Fitting a minibinder to a strand edge of a universal stress protein

An exposed β-strand offers backbone hydrogen bonds to any partner that can lie beside it, but those bonds say little about which partner it should be. Side chains have to supply the fit, and at this site they faced a mixture of acidic groups and small nonpolar surfaces. The target was a bacterial universal stress protein, and the binder was an 80-residue miniprotein. All structures and binding effects described here were predicted by a model, and none should be taken as a laboratory result.

Target sequence: MYKTILVPVDILEEDLTNKAIDSALKIARETGAKLHFLHVLPISSAIINAYALGYMEIKDKATIKAEHNLKVLVDSIDLPIDHISYSIAFGSPRDEITATANEIDADLIVIGSRRPNITTHLLGSNSSGVVRYAKTSVLVVR

Starting binder: MELLADPGGPVYLYLDDENGEVIIRFRTKGGRIQVYRFRPRDLYDPKVLRKILKLADPESAKIIRILLRKARKYLERKKQ

Co-folded model of the target and the binder:
Amino acid sequence: MYKTILVPVDILEEDLTNKAIDSALKIARETGAKLHFLHVLPISSAIINAYALGYMEIKDKATIKAEHNLKVLVDSIDLPIDHISYSIAFGSPRDEITATANEIDADLIVIGSRRPNITTHLLGSNSSGVVRYAKTSVLVVR
Amino acid sequence: MELLADPGGPVYLYLDDENGEVIIRFRTKGGRIQVYRFRPRDLYDPKVLRKILKLADPESAKIIRILLRKARKYLERKKQ
Repeated sequence: MYKTILVPVDILEEDLTNKAIDSALKIARETGAKLHFLHVLPISSAIINAYALGYMEIKDKATIKAEHNLKVLVDSIDLPIDHISYSIAFGSPRDEITATANEIDADLIVIGSRRPNITTHLLGSNSSGVVRYAKTSVLVVR
Repeated sequence: MELLADPGGPVYLYLDDENGEVIIRFRTKGGRIQVYRFRPRDLYDPKVLRKILKLADPESAKIIRILLRKARKYLERKKQ
């Protein structure tokens, strides 16, 4: 049924457990679906313009940390290496999650529920916005 | 083990033939940083190239084509 699962993650958060990742892994193992992990950085228009013109430095601390943490996550997952991918987007979580799903032809988005933490964009109002505007199935993991 | 990259740019290819891993990082048309991982032999699969080029912005696509040619030449020399 599912071929490509998009899993938005807050990879800079120190939460110990992520039920959305665990649920996506179970589905991928059972169906053979590929997983794509996405982290969305909130970024100013000045930085977005520099990035669009190709001037964005790899040295931005948040981007470097997100890329590192995403690689650590995907290295820990026991799936074929060509079945896991990841990306970093810049903008609002709702818009970038739905745009990424369209860009990679995802057919399922697995997203976690809101928790009180330092990052609220992926869980509360962002998850309801993803459900409303996504053209794919959305699994909200509580 | 060989890093085939434009240092400091948004595009690189990392080839570790001994560990069976290829990492390709590029900027998408949507402005995202995309990372894919492949087996070295997947670099010869035209479906893999089409998948990457469908997403890559035009500048990344030009660099990726160059890096893929270099990676394939490296793999062919290692077979000899």

In the starting model, the binder's fourth strand ran along the target's sheet, with binder I33 and V35 making backbone hydrogen bonds to target I88 and Y86. On one side, binder R25 and R37 formed salt bridges with target E67 and D75. On the other, binder R32 reached E96 and E103 on a target helix. Each step applied one or more swaps to the parent, meaning the best design up to that point, and was judged against it. Swaps always refer to binder residues.

Step 1 made G8→S, and predicted binding was improved. This loop position had no lasting contact with the target as either glycine or serine. Elsewhere, binder R37 picked up packing against target V74, while binder R27 lost its contact with target Y51. Serine may have restrained the loop, but the contacts did not explain the gain. The swap was carried forward.

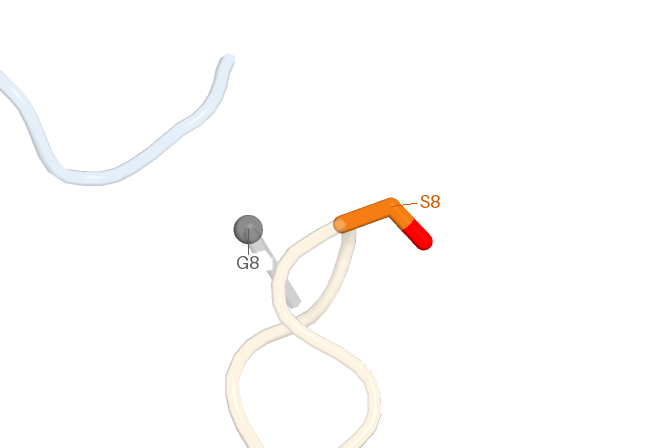
G8→S, with no target residue near enough to draw; in the close-ups, old side chains are gray, new ones orange and target residues blue. In every panel, a dashed line is a polar contact in that particular model; only those that persist from model to model count as bonds in the text.

In step 2, R32→G/I33→T was predicted to be very harmful. R32 had lain across target A89, A99 and T100 and paired its charge with E96 and E103, while I33 had bonded to the backbone of target I88. The variant could not be placed on the target with confidence. Glycine removes the side chain altogether and tends to loosen a strand, and threonine is smaller and more polar than isoleucine, so either swap could have been responsible. The parent was kept.

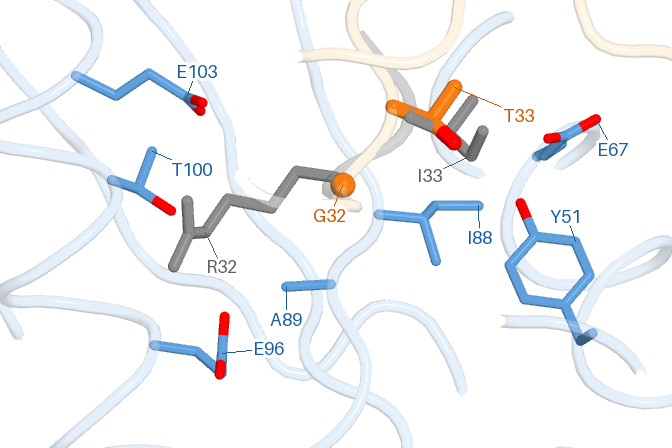
R32→G/I33→T laid onto the parent's pose, near target Y51, E67, I88, A89, E96, T100 and E103.

R25→D/T28→R, tried in step 3, greatly reduced predicted binding and left no reliable pose. Both positions lay on the binder's third strand, where R25 had formed a salt bridge with target E67 and T28 had hydrogen-bonded to target E103. An aspartate facing E67 would replace attraction with repulsion, a plausible cause, although the bulky new arginine could also have contributed. Neither swap was retained.

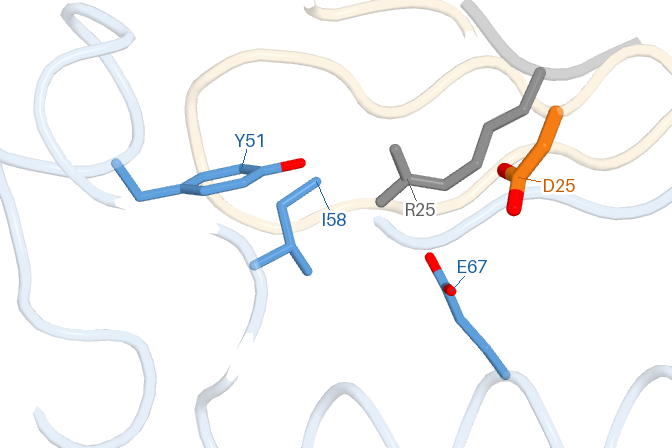
R25→D laid onto the parent's pose, with target Y51, I58 and E67.

Step 4 combined R32→F/I33→Y/Y36→H, and predicted binding was sharply reduced. All three sat on the pairing strand, and the model no longer settled on a bound arrangement. Phenylalanine could not reproduce the salt bridges of R32 to target E96 and E103, tyrosine added bulk beside target I88, and histidine put a smaller ring where Y36 had rested on target S85. Their shares of the loss could not be separated, and the set was dropped.

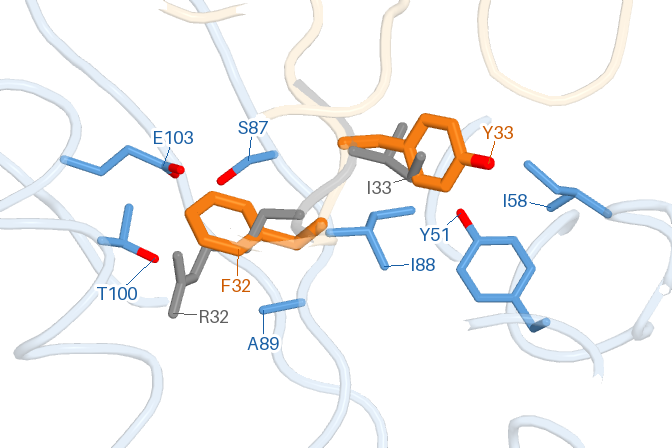
R32→F/I33→Y laid onto the parent's pose, among target Y51, I58, S87, I88, A89, T100 and E103.

The swap in step 5 was R25→F, which was predicted to be strongly harmful. Arginine had both lain against target E67 and neutralized its charge. A phenyl ring offers surface for packing but nothing to a carboxylate, and no dependable complex emerged. Because this swap came alone, it suggested that a positive charge opposite E67 mattered more than bulk. R25 stayed.

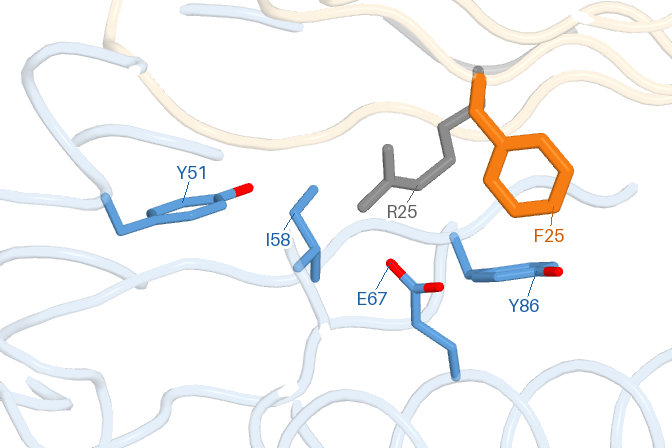
R25→F laid onto the parent's pose, beside target Y51, I58, E67 and Y86.

With I33→Q in step 6, predicted binding was heavily reduced, and the binder's placement became uncertain. I33 had paired with target I88 through its backbone, which glutamine could in principle also do. The likely difference was the side chain, since isoleucine is nonpolar and β-branched and holds a strand in its extended shape well. The swap was discarded, and it showed that a change at 33 could have been enough to account for steps 2 and 4.

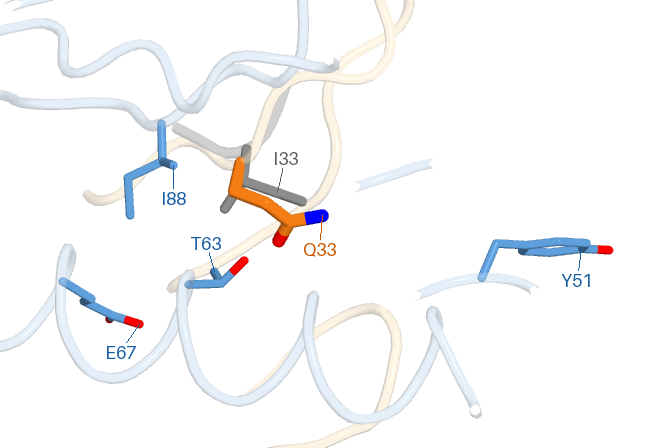
I33→Q, with target Y51, T63, E67 and I88.

Step 7 introduced L55→I, which was predicted to be helpful. This residue on the binder's second helix leaned against target E103 both before and after, and binder E21 gained a contact with target I81. Moving the branch point of the side chain may have adjusted how the helix sat, though the contacts gave no firm explanation. This variant became the parent.

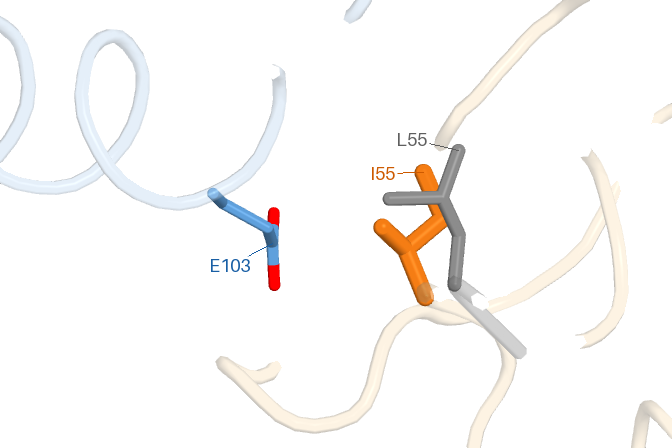
L55→I next to target E103.

For R32→V/R39→M, in step 8, predicted binding was reduced by a wide margin. R32 had made salt bridges to target E96 and E103 and a hydrogen bond to T100. R39, in the loop after the pairing strand, had touched target I81 and paired with D82. Both replacements were uncharged, and the model found no convincing pose. Leaving acids unpartnered at both ends of the strand was a reasonable explanation, but neither swap was isolated. The parent stood.

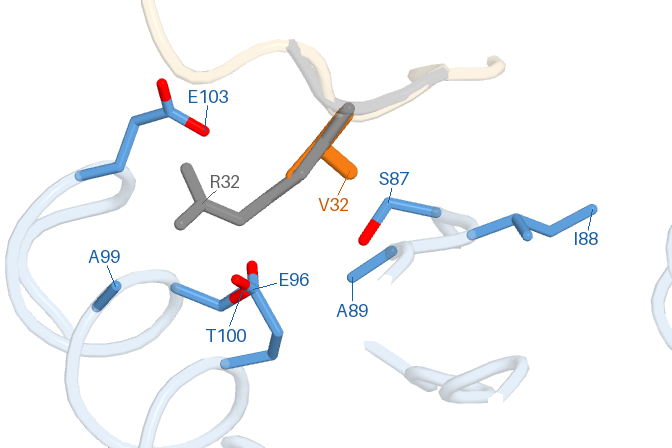
R32→V laid onto the parent's pose, with target S87, I88, A89, E96, A99, T100 and E103.

Step 9 tested F38→L, and it was predicted to be severely harmful. F38, at the end of the pairing strand, had only grazed target I81, yet the leucine variant had no trustworthy pose. So light a contact did not explain the loss. The ring may have supported the binder's own fold, and it was kept.

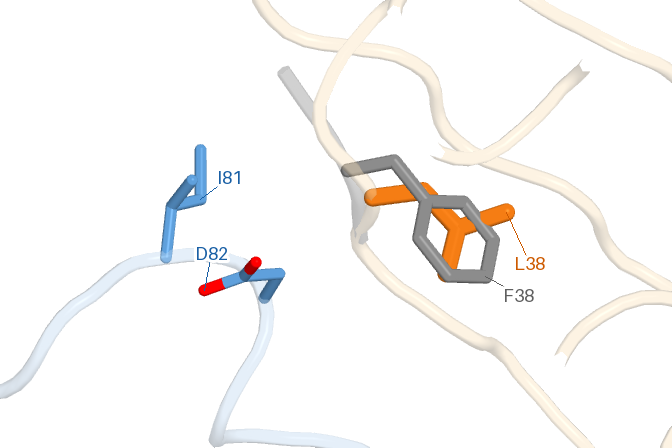
F38→L near target I81 and D82.

D42→Q followed in step 10, and predicted binding was greatly reduced. On the binder's first helix, D42 had sat close to the like charge of target D82. Glutamine removed that repulsion, packed against D82 and hydrogen-bonded to it. However, binder R39 lost its salt bridge to the same aspartate, and binder E21 lost touch with target I81. These losses may have offset the local gain, though they did not clearly account for so large a drop. The parent was unchanged.

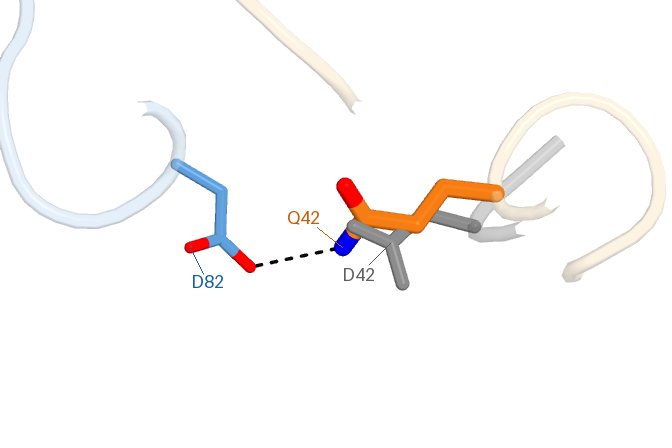
D42→Q opposite target D82.

Step 11 made G30→R/R32→S/L67→Y, and predicted binding was improved. G30, in the loop before the pairing strand, had offered only a backbone hydrogen bond to target E103. The new R30 formed salt bridges with target E96 and E103, lay on A99 and hydrogen-bonded to T100, taking over most of the role of R32. The small S32 still touched target A89, and position 67 on the third helix stayed clear of the target. Binder Q34 also gained contacts with target H36, S87 and E103, while giving up a hydrogen bond to the Y86 backbone.

No single swap could be credited, but the pattern suggested that this acidic patch needed an arginine and could accept it from either position. The earlier replacements of R32 had supplied no such substitute. All three swaps were carried forward.

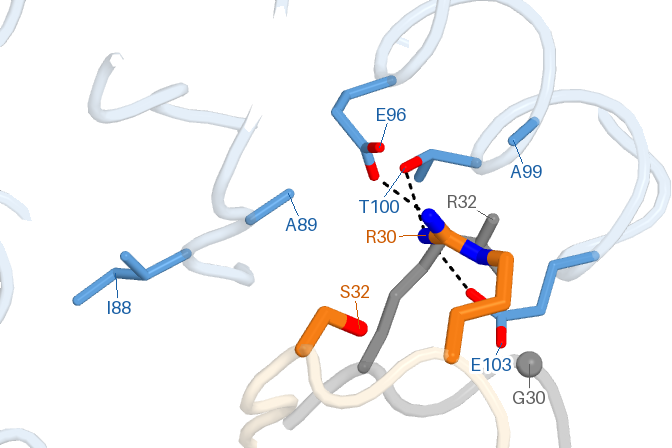
G30→R/R32→S, with target I88, A89, E96, A99, T100 and E103.

In step 12, R25→K/R27→K/R37→A was predicted to be harmful. K25 preserved the salt bridge to target E67 but not the packing that arginine had added. R27 had been touching target Y51 again in this parent, and K27 did not. A37 still met target I81 but lost the salt bridge to D75, along with an unfavorable approach to target K71. The bridge from binder R39 to target D82 also disappeared. Shorter side chains and lost charge pairs probably added up, and the set was rejected.

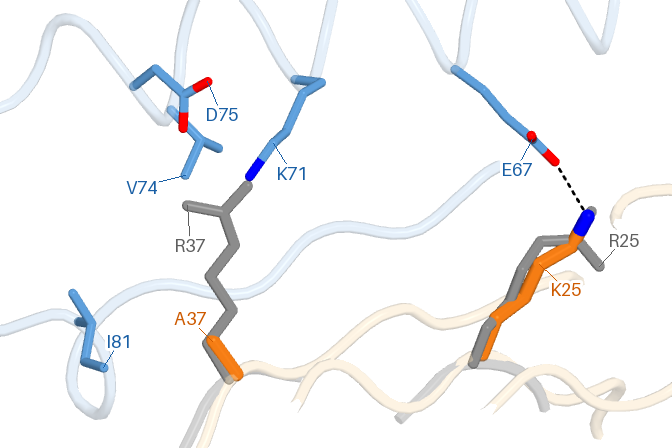
R25→K/R37→A, with target E67, K71, V74, D75 and I81.

Step 13 was I55→R, which left predicted binding essentially unchanged. Isoleucine had rested on target E103, whereas arginine hydrogen-bonded to that residue's backbone and lay against I104. Binder K54 lost its salt bridge to target D105, while binder K51 no longer crowded the like charge of target K34. Gains and losses appeared to cancel, and I55 remained in the parent.

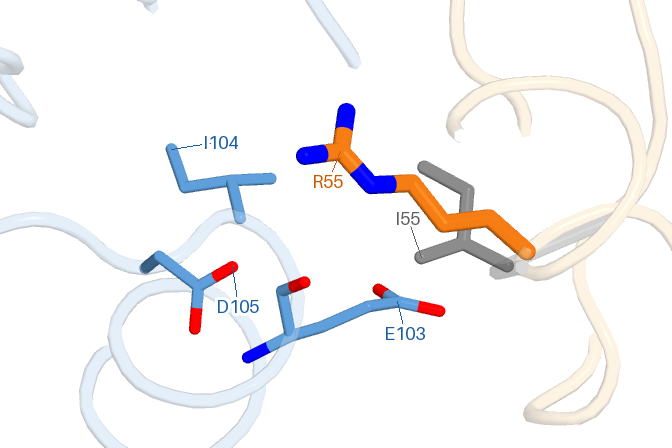
I55→R beside target E103, I104 and D105.

Y36→F, in step 14, reduced predicted binding. Either ring packed against target S85, so the swap removed only a hydroxyl with no identified bond to the target. Nearby, binder Q34 lost contact with target H36 and binder R39 lost its bridge to D82, although binder E21 and R37 gained packing on target I81 and V74. A small shift in seating may have been responsible, but the contacts left the cause open. Tyrosine was retained.

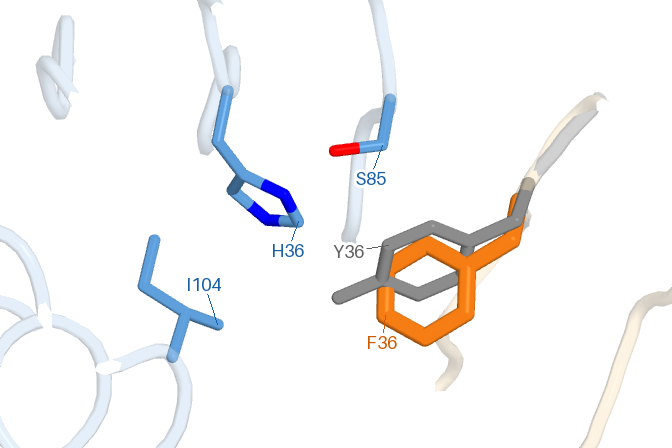
Y36→F, with target H36, S85 and I104.

Step 15 paired L3→T/Q34→F and was predicted to be helpful. Position 3, on the first strand, made no steady contact with the target in either form. At 34, phenylalanine gave up the glutamine's hydrogen bond to target E103, kept the packing on H36 and S87, and extended it to I104. Binder E21 and R37 also gained contacts with target I81 and V74. A ring covering the surface between the target's sheet and helix was the likelier source of the gain, though it was not tested alone. Both swaps entered the parent.

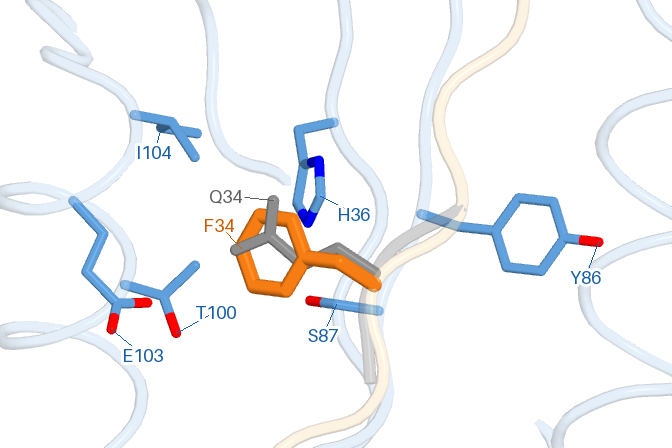
Q34→F among target H36, Y86, S87, T100, E103 and I104.

With P10→Q/D42→Q/S60→A in step 16, predicted binding was improved. Positions 10, in a loop, and 60, on the third helix, stayed away from the target. Q42 again replaced a repulsion from target D82 with packing and a hydrogen bond, and this time no contacts were lost elsewhere. The same swap had fared very badly alone in step 10, so its effect seemed to depend on the newer parent or on its two companions. The three were carried forward together.

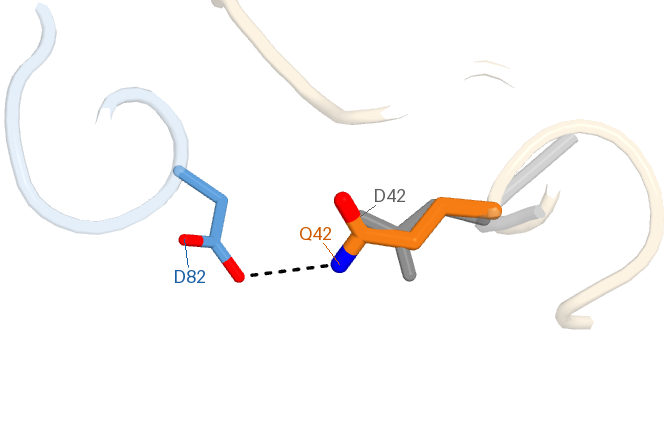
D42→Q facing target D82.

Step 17 made F34→D, and predicted binding was drastically reduced. The ring had covered target H36, S87 and I104, and without it the model gave no credible complex. Neutral glutamine had been tolerated here, so polarity alone was an unlikely cause. More probably, aspartate was too short to cover the surface and brought a negative charge near target E103. F34 was kept.

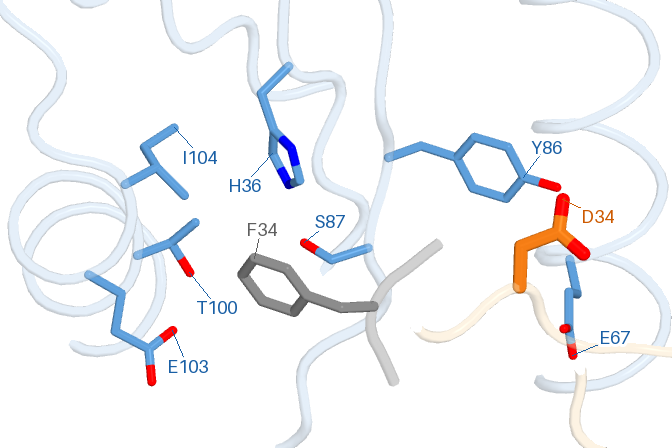
F34→D laid onto the parent's pose, with target H36, E67, Y86, S87, T100, E103 and I104.

The best design overall came from step 16. It carried L3→T/G8→S/P10→Q/G30→R/R32→S/Q34→F/D42→Q/L55→I/S60→A/L67→Y, its interface was modelled with confidence, and its predicted binding was greatly improved over the start.

Final binder: METLADPSGQVYLYLDDENGEVIIRFRTKRGSIFVYRFRPRQLYDPKVLRKILKIADPEAAKIIRIYLRKARKYLERKKQ

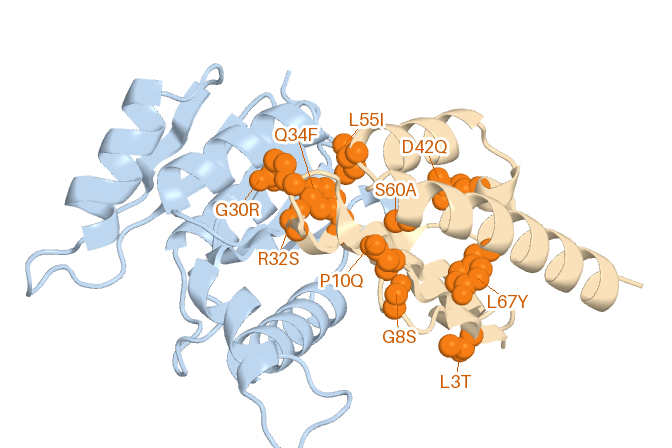
The whole final complex, with the target pale blue, the binder pale orange and side chains that differ from the start as orange spheres.

For this target, the predictions favored a binder strand paired through positions 33 and 35 with target I88 and Y86, keeping a nonpolar, β-branched residue at 33. They favored an aromatic ring at binder 34 over target H36, S87 and I104, tyrosine at 36 and phenylalanine at 38. Around that strand, the preferred designs met the target's acids with arginines: binder 25 for E67, 37 for D75, and 30 or 32 for E96 and E103. Binder 55 accepted isoleucine or arginine, while glutamine at 42 opposite target D82 was favored only alongside other changes. The changes to avoid were an acid at 34, loss of the positive charge at 25, a polar residue at 33, a smaller side chain at 38, and removal of the arginine facing E96 and E103 without another to take its place.